# Recognition of a PIN domain by a helical minibinder

The target is a PIN domain-containing protein from Micrococcales, the putative toxin of a toxin–antitoxin system.

Target sequence: MLIQRIFVDANVLYSRSLRDWLFLLRSETEGMFQIHTTEDVLAETEYRLRRNNPTMLGGVITDLRKKITDSIDELVGDYDATIPYGGPDPHDRHVHAAAIASHAHILLTNDAGFEGSDEEPYEVFNCDDFFILVDDSAR

Starting binder, 72 residues: QESRLRFFFRILNDFLSNRKEYKKKYREKAAKEGGSPSEFRKFLKEQLRAIYEAVKNGDFEKAEEIEARMLR

Backbone model:
Amino acid sequence: MLIQRIFVDANVLYSRSLRDWLFLLRSETEGMFQIHTTEDVLAETEYRLRRNNPTMLGGVITDLRKKITDSIDELVGDYDATIPYGGPDPHDRHVHAAAIASHAHILLTNDAGFEGSDEEPYEVFNCDDFFILVDDSAR
Amino acid sequence: QESRLRFFFRILNDFLSNRKEYKKKYREKAAKEGGSPSEFRKFLKEQLRAIYEAVKNGDFEKAEEIEARMLR
């Protein structure tokens, strides 16, 4: 049994409930999965949190970043956005490139429109399809 | 004895460790049976959902049989 790498997108890291489920997944499957993301995804998460919550105390954002980085097994600082991607959404191109740089086996996203292709080295899971299992089974 | 969640993710980990073999078997079956070789992701999600339902119901033997059939 090999350790599998889960790349998490910014739209997952926004959601407290999805972050909590990611923690539960990691604790229940010790030794099976690692959580990966890029530094750019983390920066985007922080930017969107501030932009959407302009009165949020700076300490809250700092504490959240620390909590997230303590839970992440790998933060990749760079990726090649010029690699080919055959999907229809230009945003998906950058997410694809980041997942490749992370050497991901799973791309976890809260974007219901992300489809991927059979030729990608990773499987695409929408959080609703994935973490419903965690919620139901953990009870 | 492992939890239902851990059981399911052990099966998922096995699939991901052997993804190329599962995809190859799917494409061979599709060629023989007139199915679409490009529908592996859809097939995979259908199988994982069926495995999930079996695990949710406590039918671990069925879950393992579904996985095993993907390689036959």

The target's site combines a hydrophobic patch (Met32, Phe33, Phe125, Phe130, Leu133), strand residues including Gln4 and Ile106, and an acidic stretch (Asp118, Glu119, Glu120, Glu123). The binder meets it with two helices, and all substitutions are in the binder. Every structure and binding effect here is a computational prediction, with no experimental measurement behind it.

## 1. R6F, F9R, R41N and K56W

The binder's Arg6 contacts target Glu28 and Met32, and its Phe9 lies in the hydrophobic patch. Its Arg41 and Lys56 form salt bridges with target Glu123 and Asp136, respectively.

Predicted binding is much weaker, and no reliable pose emerges. Placing charge in the patch and removing salt bridges could both contribute. The starting design remains the running best.

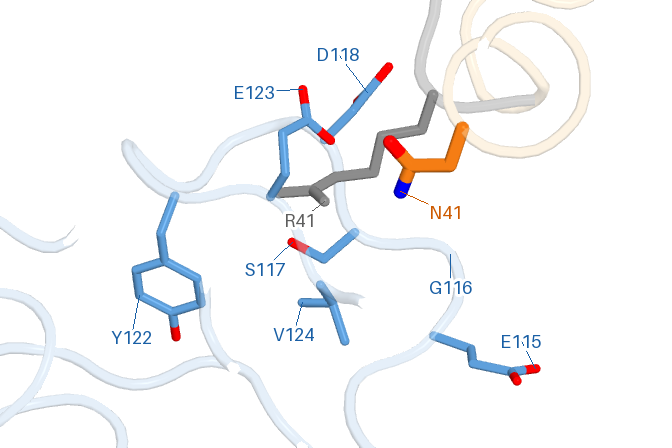
R41N near target Ser117, Asp118 and Glu123, with the old side chain gray, the new one orange and target residues blue. Dashes in these pictures mark polar contacts in a single prediction; only those that persist from model to model count as bonds in the text.

## 2. Y52A

Tyr52, in the binder's second helix, rests on target Leu133 and hydrogen-bonds to Asp136.

The result is a predicted gain, and Y52A is carried forward. Alanine keeps the Leu133 contact, while binder Arg19 gains a hydrogen bond to the target's Asp118 backbone. Removing the ring may let the helices settle better.

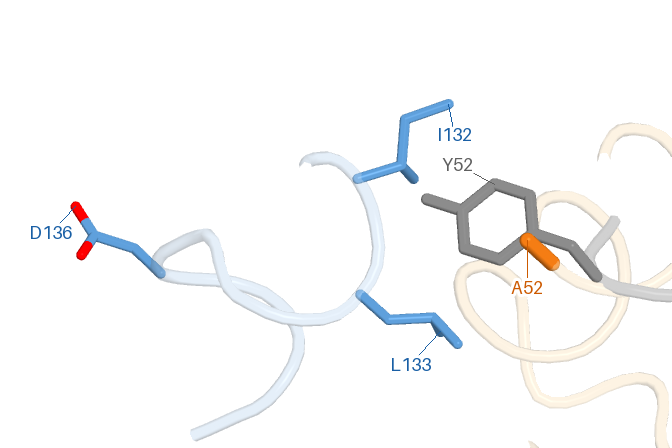
Y52A beside target Ile132, Leu133 and Asp136.

## 3. Q1S, F9W, F40Y and V55S

Binder Gln1 and Val55 have no persistent contacts. Its Phe9 touches target Leu25, Thr29 and Phe130, and its Phe40 lies against target Asp118, bonding through the backbone.

Predicted binding is stronger, and all four substitutions enter the running best. The larger Trp9 reaches target Ile6, Met32, Phe33 and Phe130, while Tyr40 stays against Asp118. Ser1 and Ser55 hydrogen-bond to the target backbone at Ala138 and Ser137, respectively. Fuller packing and new bonds may both help, but this design cannot separate them.

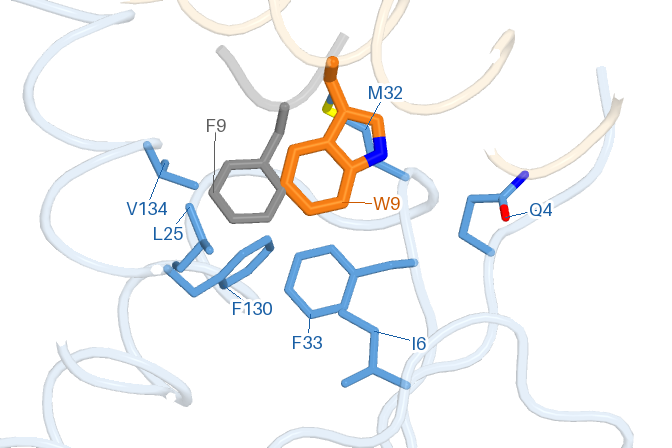
F9W among target Ile6, Met32, Phe33 and Phe130.

## 4. R4E, F8Y, R41F and R49Y

Binder Arg4 contacts target Ala138 and Arg139, Phe8 covers target Leu133 and Ser137, and Arg49 grazes Leu133. Binder Arg41 bonds to the target backbone and pairs with Glu120 and Glu123.

A large predicted loss follows, with no dependable placement. Phenylalanine cannot reproduce the polar network of Arg41, which is one plausible cause.

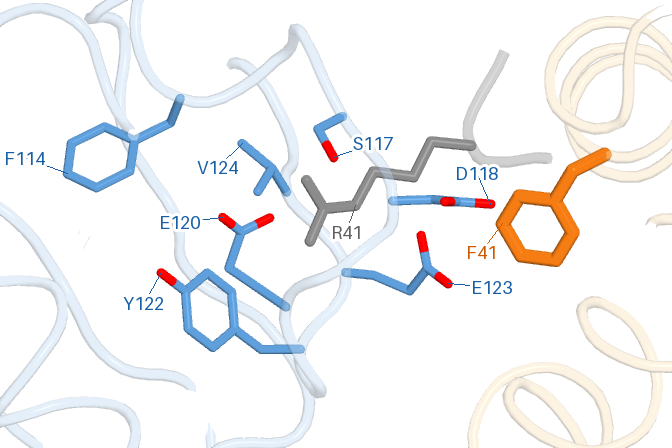
R41F laid onto the earlier design's pose, near target Ser117, Glu120 and Glu123.

## 5. Y40F

The binder's Tyr40 rests against target Asp118.

Restoring phenylalanine makes predicted binding much weaker. The ring now only brushes target Asp118 and Glu123. The hydroxyl probably suits these acidic surroundings, although no specific bond to it explains so large an effect.

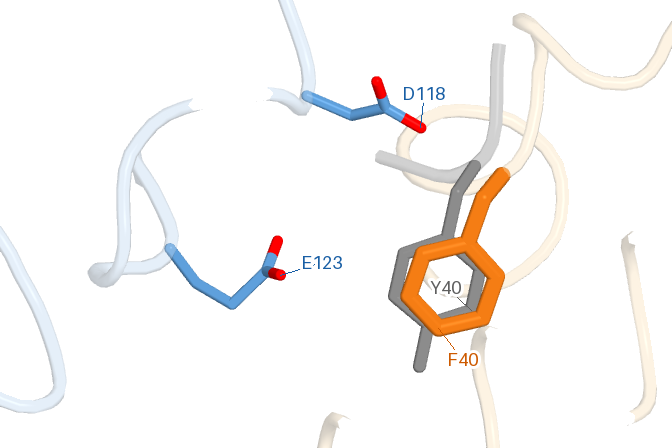
Y40F beside target Asp118 and Glu123.

## 6. W9R, L16Q, R49N and S55D

Binder Trp9 occupies the hydrophobic patch, and Leu16 touches target Gln4, His105, Ile106 and Glu123. Binder Arg49 skims target Leu133, while Ser55 bonds to the target's Ser137 backbone.

The predicted loss is large, and the pose is uncertain. Making two hydrophobic contact residues polar is a likely contributor.

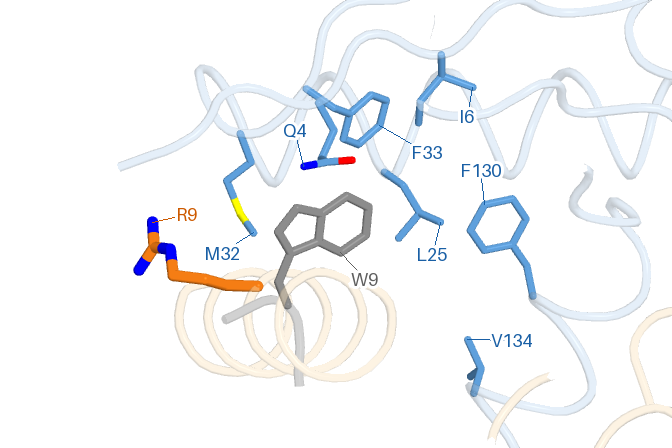
W9R near target Met32, Phe33 and Phe130.

## 7. F8W

Phe8, in the binder's first helix, sits on target Leu133 and Ser137.

Predicted binding falls sharply. Tryptophan touches target Leu133 and Val134, but binder Trp9 and Leu12 both lose target Phe130. The larger ring seems to displace its neighbours from the patch.

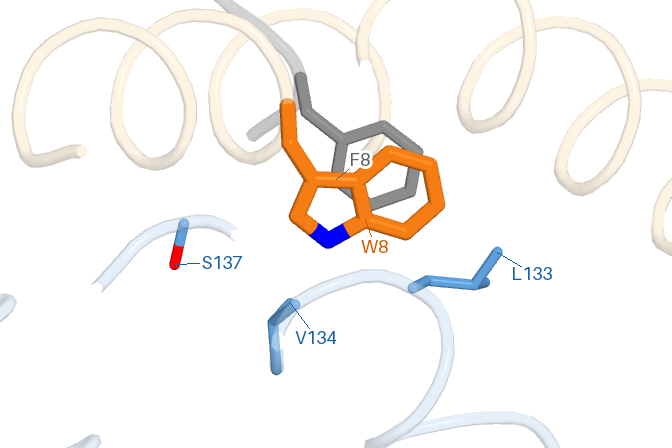
F8W beside target Leu133, Val134 and Ser137.

## 8. W9E

The binder's Trp9 contacts target Ile6, Met32, Phe33 and Phe130.

This substitution brings a large predicted loss. Glutamate retains only Met32, and a new salt bridge from binder Lys56 to target Asp136 does not compensate. A charged group is probably a poor match for this nonpolar surface, consistent with both arginine variants.

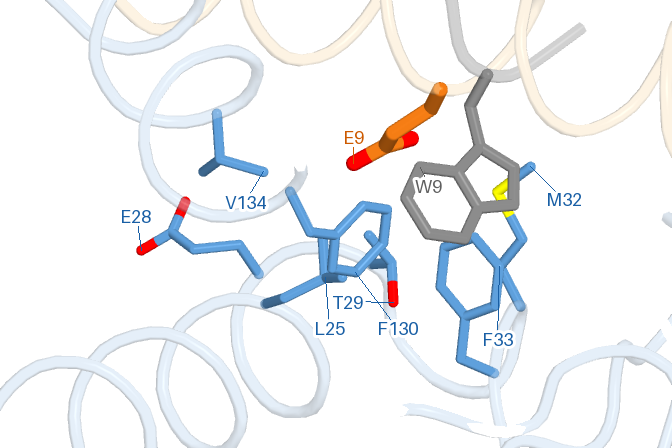
W9E among target Met32, Phe33 and Phe130.

## 9. N13S and F15L

Binder Asn13 touches and hydrogen-bonds to target Gln4. Binder Phe15 has no lasting target contact at this stage.

Predicted binding is stronger, and both substitutions join the running best. Ser13 keeps the Gln4 bond, touches target Met1 and bonds to the target's Leu2 backbone, while Leu15 stays clear. The compact serine may fit more closely, though an indirect effect of Leu15 is possible.

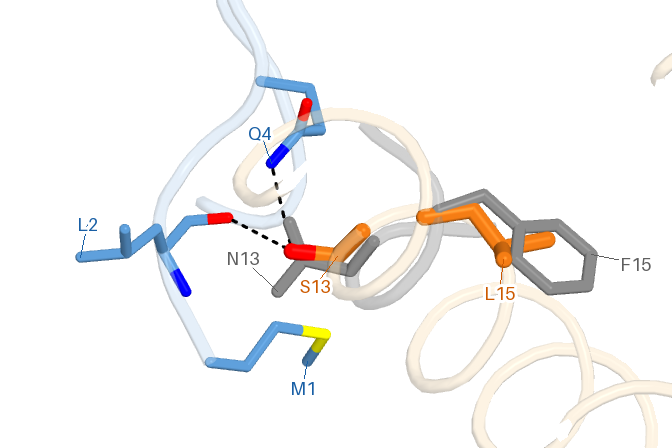
N13S and F15L, with target Met1, Leu2 and Gln4.

## 10. R27K and L44F

Binder Arg27 forms salt bridges with target Asp118 and Glu119, and binder Leu44 lies against target Glu123.

The pair gives a predicted loss. Lys27 reaches only Asp118, while Phe44 keeps the Glu123 contact. Arginine's broader charged group may span the acids better, but the added ring could also matter.

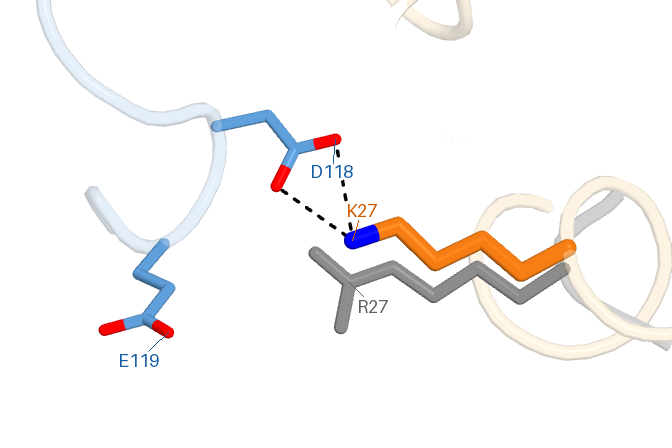
R27K beside target Asp118 and Glu119.

## 11. L48F

Leu48, in the binder's second helix, contacts target Phe125 and Leu133.

Predicted binding is far weaker. Phenylalanine trades Leu133 for Glu123, and binder Ser1 and Arg4 lose their hold on target Ala138 and Arg139. The rigid ring may shift the binder, so hydrophobicity alone seems insufficient here.

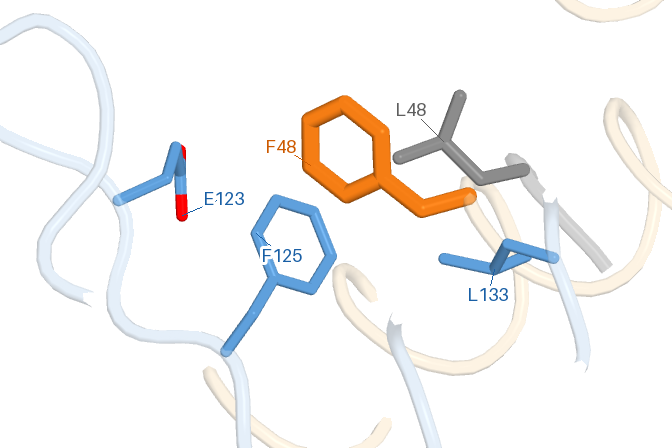
L48F beside target Glu123, Phe125 and Leu133.

## 12. L16T and L48D

Binder Leu16 touches target Gln4, Ile106 and Glu123, while binder Leu48 covers target Phe125 and Leu133.

A large predicted loss results, without a trustworthy pose. Threonine has less reach and aspartate brings charge to a nonpolar surface, so either could disrupt packing.

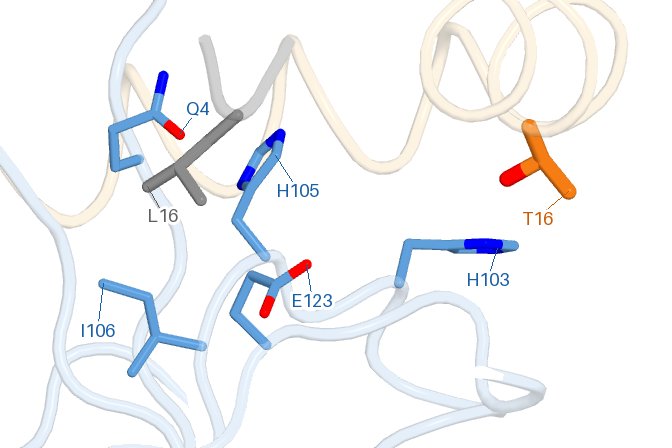
L16T laid onto the earlier design's pose, near target Gln4, Ile106 and Glu123.

## 13. K23N

The binder's Lys23 lies along target Asp118, making a salt bridge and a hydrogen bond to its backbone.

Predicted binding is weaker. Asparagine preserves the hydrogen bond but loses the packing and salt bridge, suggesting that length and positive charge matter here.

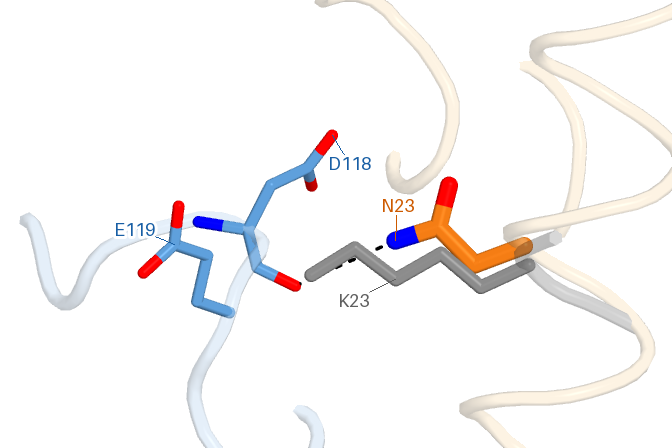
K23N beside target Asp118 and Glu119.

## 14. Y40K and K56E

Binder Tyr40 rests on target Asp118 and bonds to it through the backbone. Binder Lys56 lightly touches target Asp136, Ser137 and Arg139.

The design suffers a large predicted loss. Glu56 contacts target Arg139, but Lys40 only grazes Asp118 and Glu123. Positive charge apparently cannot replace tyrosine's fit, although Glu56 may share responsibility.

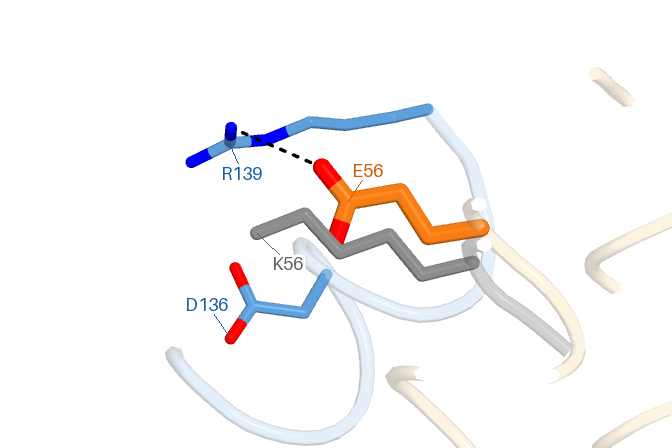
K56E near target Asp136 and Arg139.

## 15. L5Y, F8K, R10H and R49M

Binder Phe8 covers target Leu133 and Ser137. The other three make glancing contacts: Leu5 around target Thr29 and Val134, Arg10 with target Met1, and Arg49 with target Leu133.

Predicted binding is much weaker. Met49 gains packing on target Asp129 and Leu133, but Tyr5 and Lys8 scarcely reach the target and His10 makes no stable contact. Losing the Phe8 ring is a plausible cause.

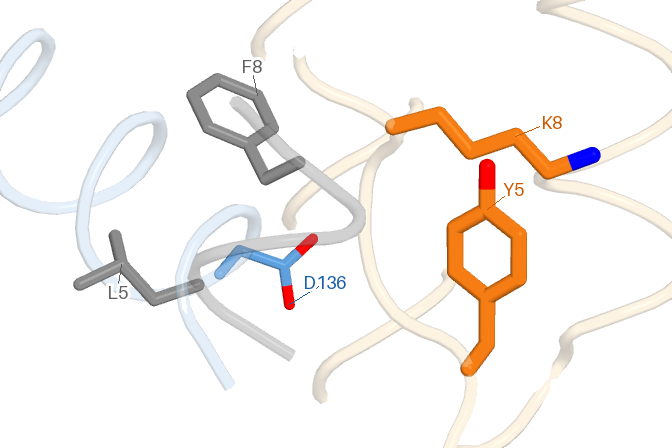
L5Y and F8K near target Asp136, with the old binder laid onto the new pose.

## 16. S1I

Ser1, at the binder's N-terminus, makes a backbone-to-backbone hydrogen bond with target Ala138.

The outcome is a predicted loss. Isoleucine only brushes Ala138, and the bond disappears. Its branched side chain may disfavor the required backbone geometry.

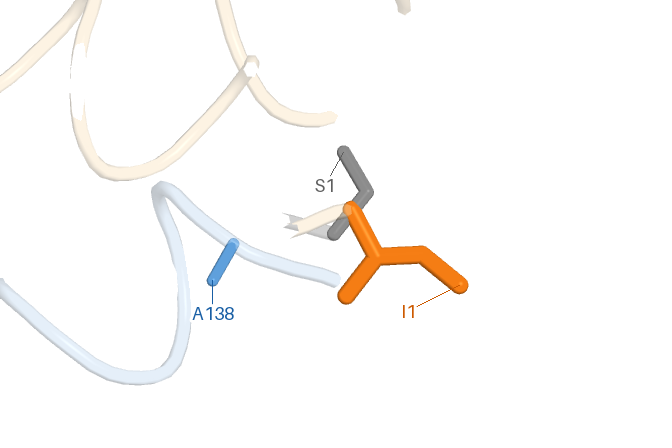
S1I beside target Ala138.

## 17. F8H and R41K

Binder Phe8 lies on target Leu133 and Ser137. Binder Arg41 bonds to the target backbone at Phe114, Ser117 and Tyr122, and pairs with Glu120 and Glu123.

Predicted binding drops steeply. His8 hydrogen-bonds to target Leu133 and Ser137, whereas Lys41 makes only faint contacts. Lysine keeps the charge but probably cannot match the hydrogen-bonding geometry of arginine's guanidinium group. The more polar ring at position 8 may also contribute.

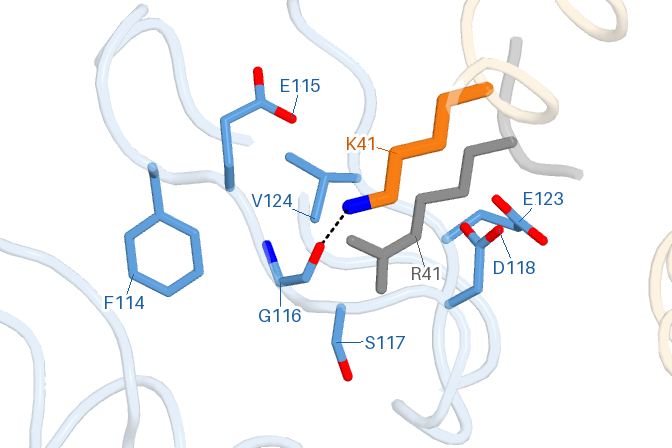
R41K near target Phe114, Ser117, Asp118 and Glu123.

## 18. R4G, L16G, S38E and L44F

Binder Arg4 contacts target Ala138 and Arg139, and Leu16 touches target Gln4, Ile106 and Glu123. Binder Ser38 skims target Asp118, while Leu44 rests on target Glu123.

The predicted loss is large, with no well-defined pose. The glycines remove packing and may destabilize the first helix, while Glu38 could repel the acidic loop.

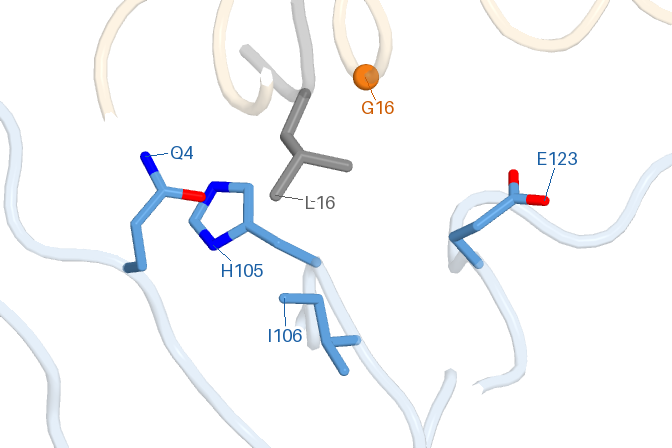
L16G near target Gln4, Ile106 and Glu123.

## 19. L12W, S13L, R19Y and L44A

Binder Leu12 touches target Phe130, and Ser13 bonds to target Leu2 and Gln4. Binder Arg19 bonds to the acidic loop's backbone and pairs with target Glu123, which binder Leu44 also contacts.

Predicted binding is far weaker, and the binder cannot be placed reliably. Crowding and lost polar bonds are both possible explanations.

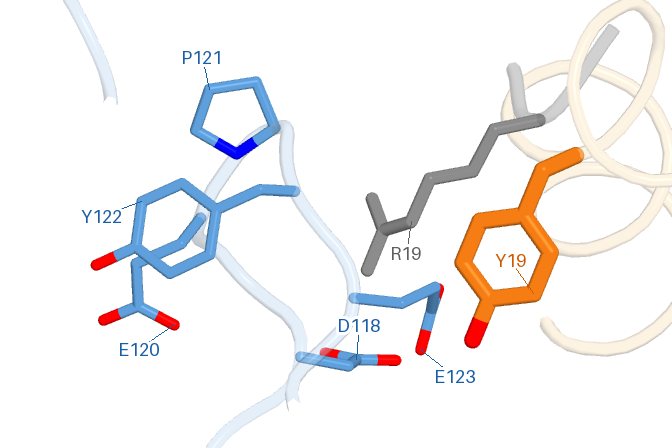
R19Y laid onto the earlier design's pose, near target Asp118, Glu120 and Glu123.

## The resulting complex

The best design overall is design 9, carrying Q1S, F9W, N13S, F15L, F40Y, Y52A and V55S. Its predicted binding is much stronger than the starting design's, and its interface is modelled with confidence.

Final binder: SESRLRFFWRILSDLLSNRKEYKKKYREKAAKEGGSPSEYRKFLKEQLRAIAEASKNGDFEKAEEIEARMLR

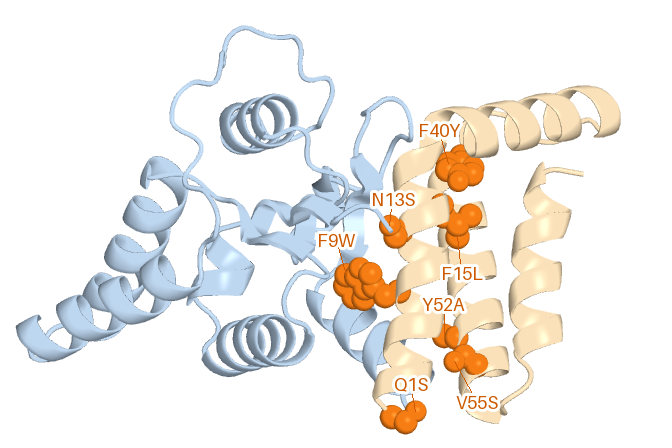
The final complex, with the target pale blue, the binder pale orange and side chains that differ from the start as orange spheres.

## What this target wants from a binder

Over the target's hydrophobic patch, the predictions favor closely fitted nonpolar side chains: a large aromatic at binder position 9, phenylalanine at 8 and leucine at 48. Charge at 9 and larger side chains at 8 or 48 are best avoided. Leucines at 12, 16 and 44 extend the packing, though they are varied only in combinations.

At the target's acidic stretch, the predictions favor long basic side chains, namely binder Arg19, Lys23, Arg27 and Arg41, together with Tyr40. Single substitutions support Lys23 and Tyr40, while the case for the arginines rests on contacts and combined changes.

Around the edges, the predictions favor small binder residues: alanine over tyrosine at 52, serine over isoleucine at 1 and, less certainly, serines at 13 and 55, where they hydrogen-bond to the target's backbone.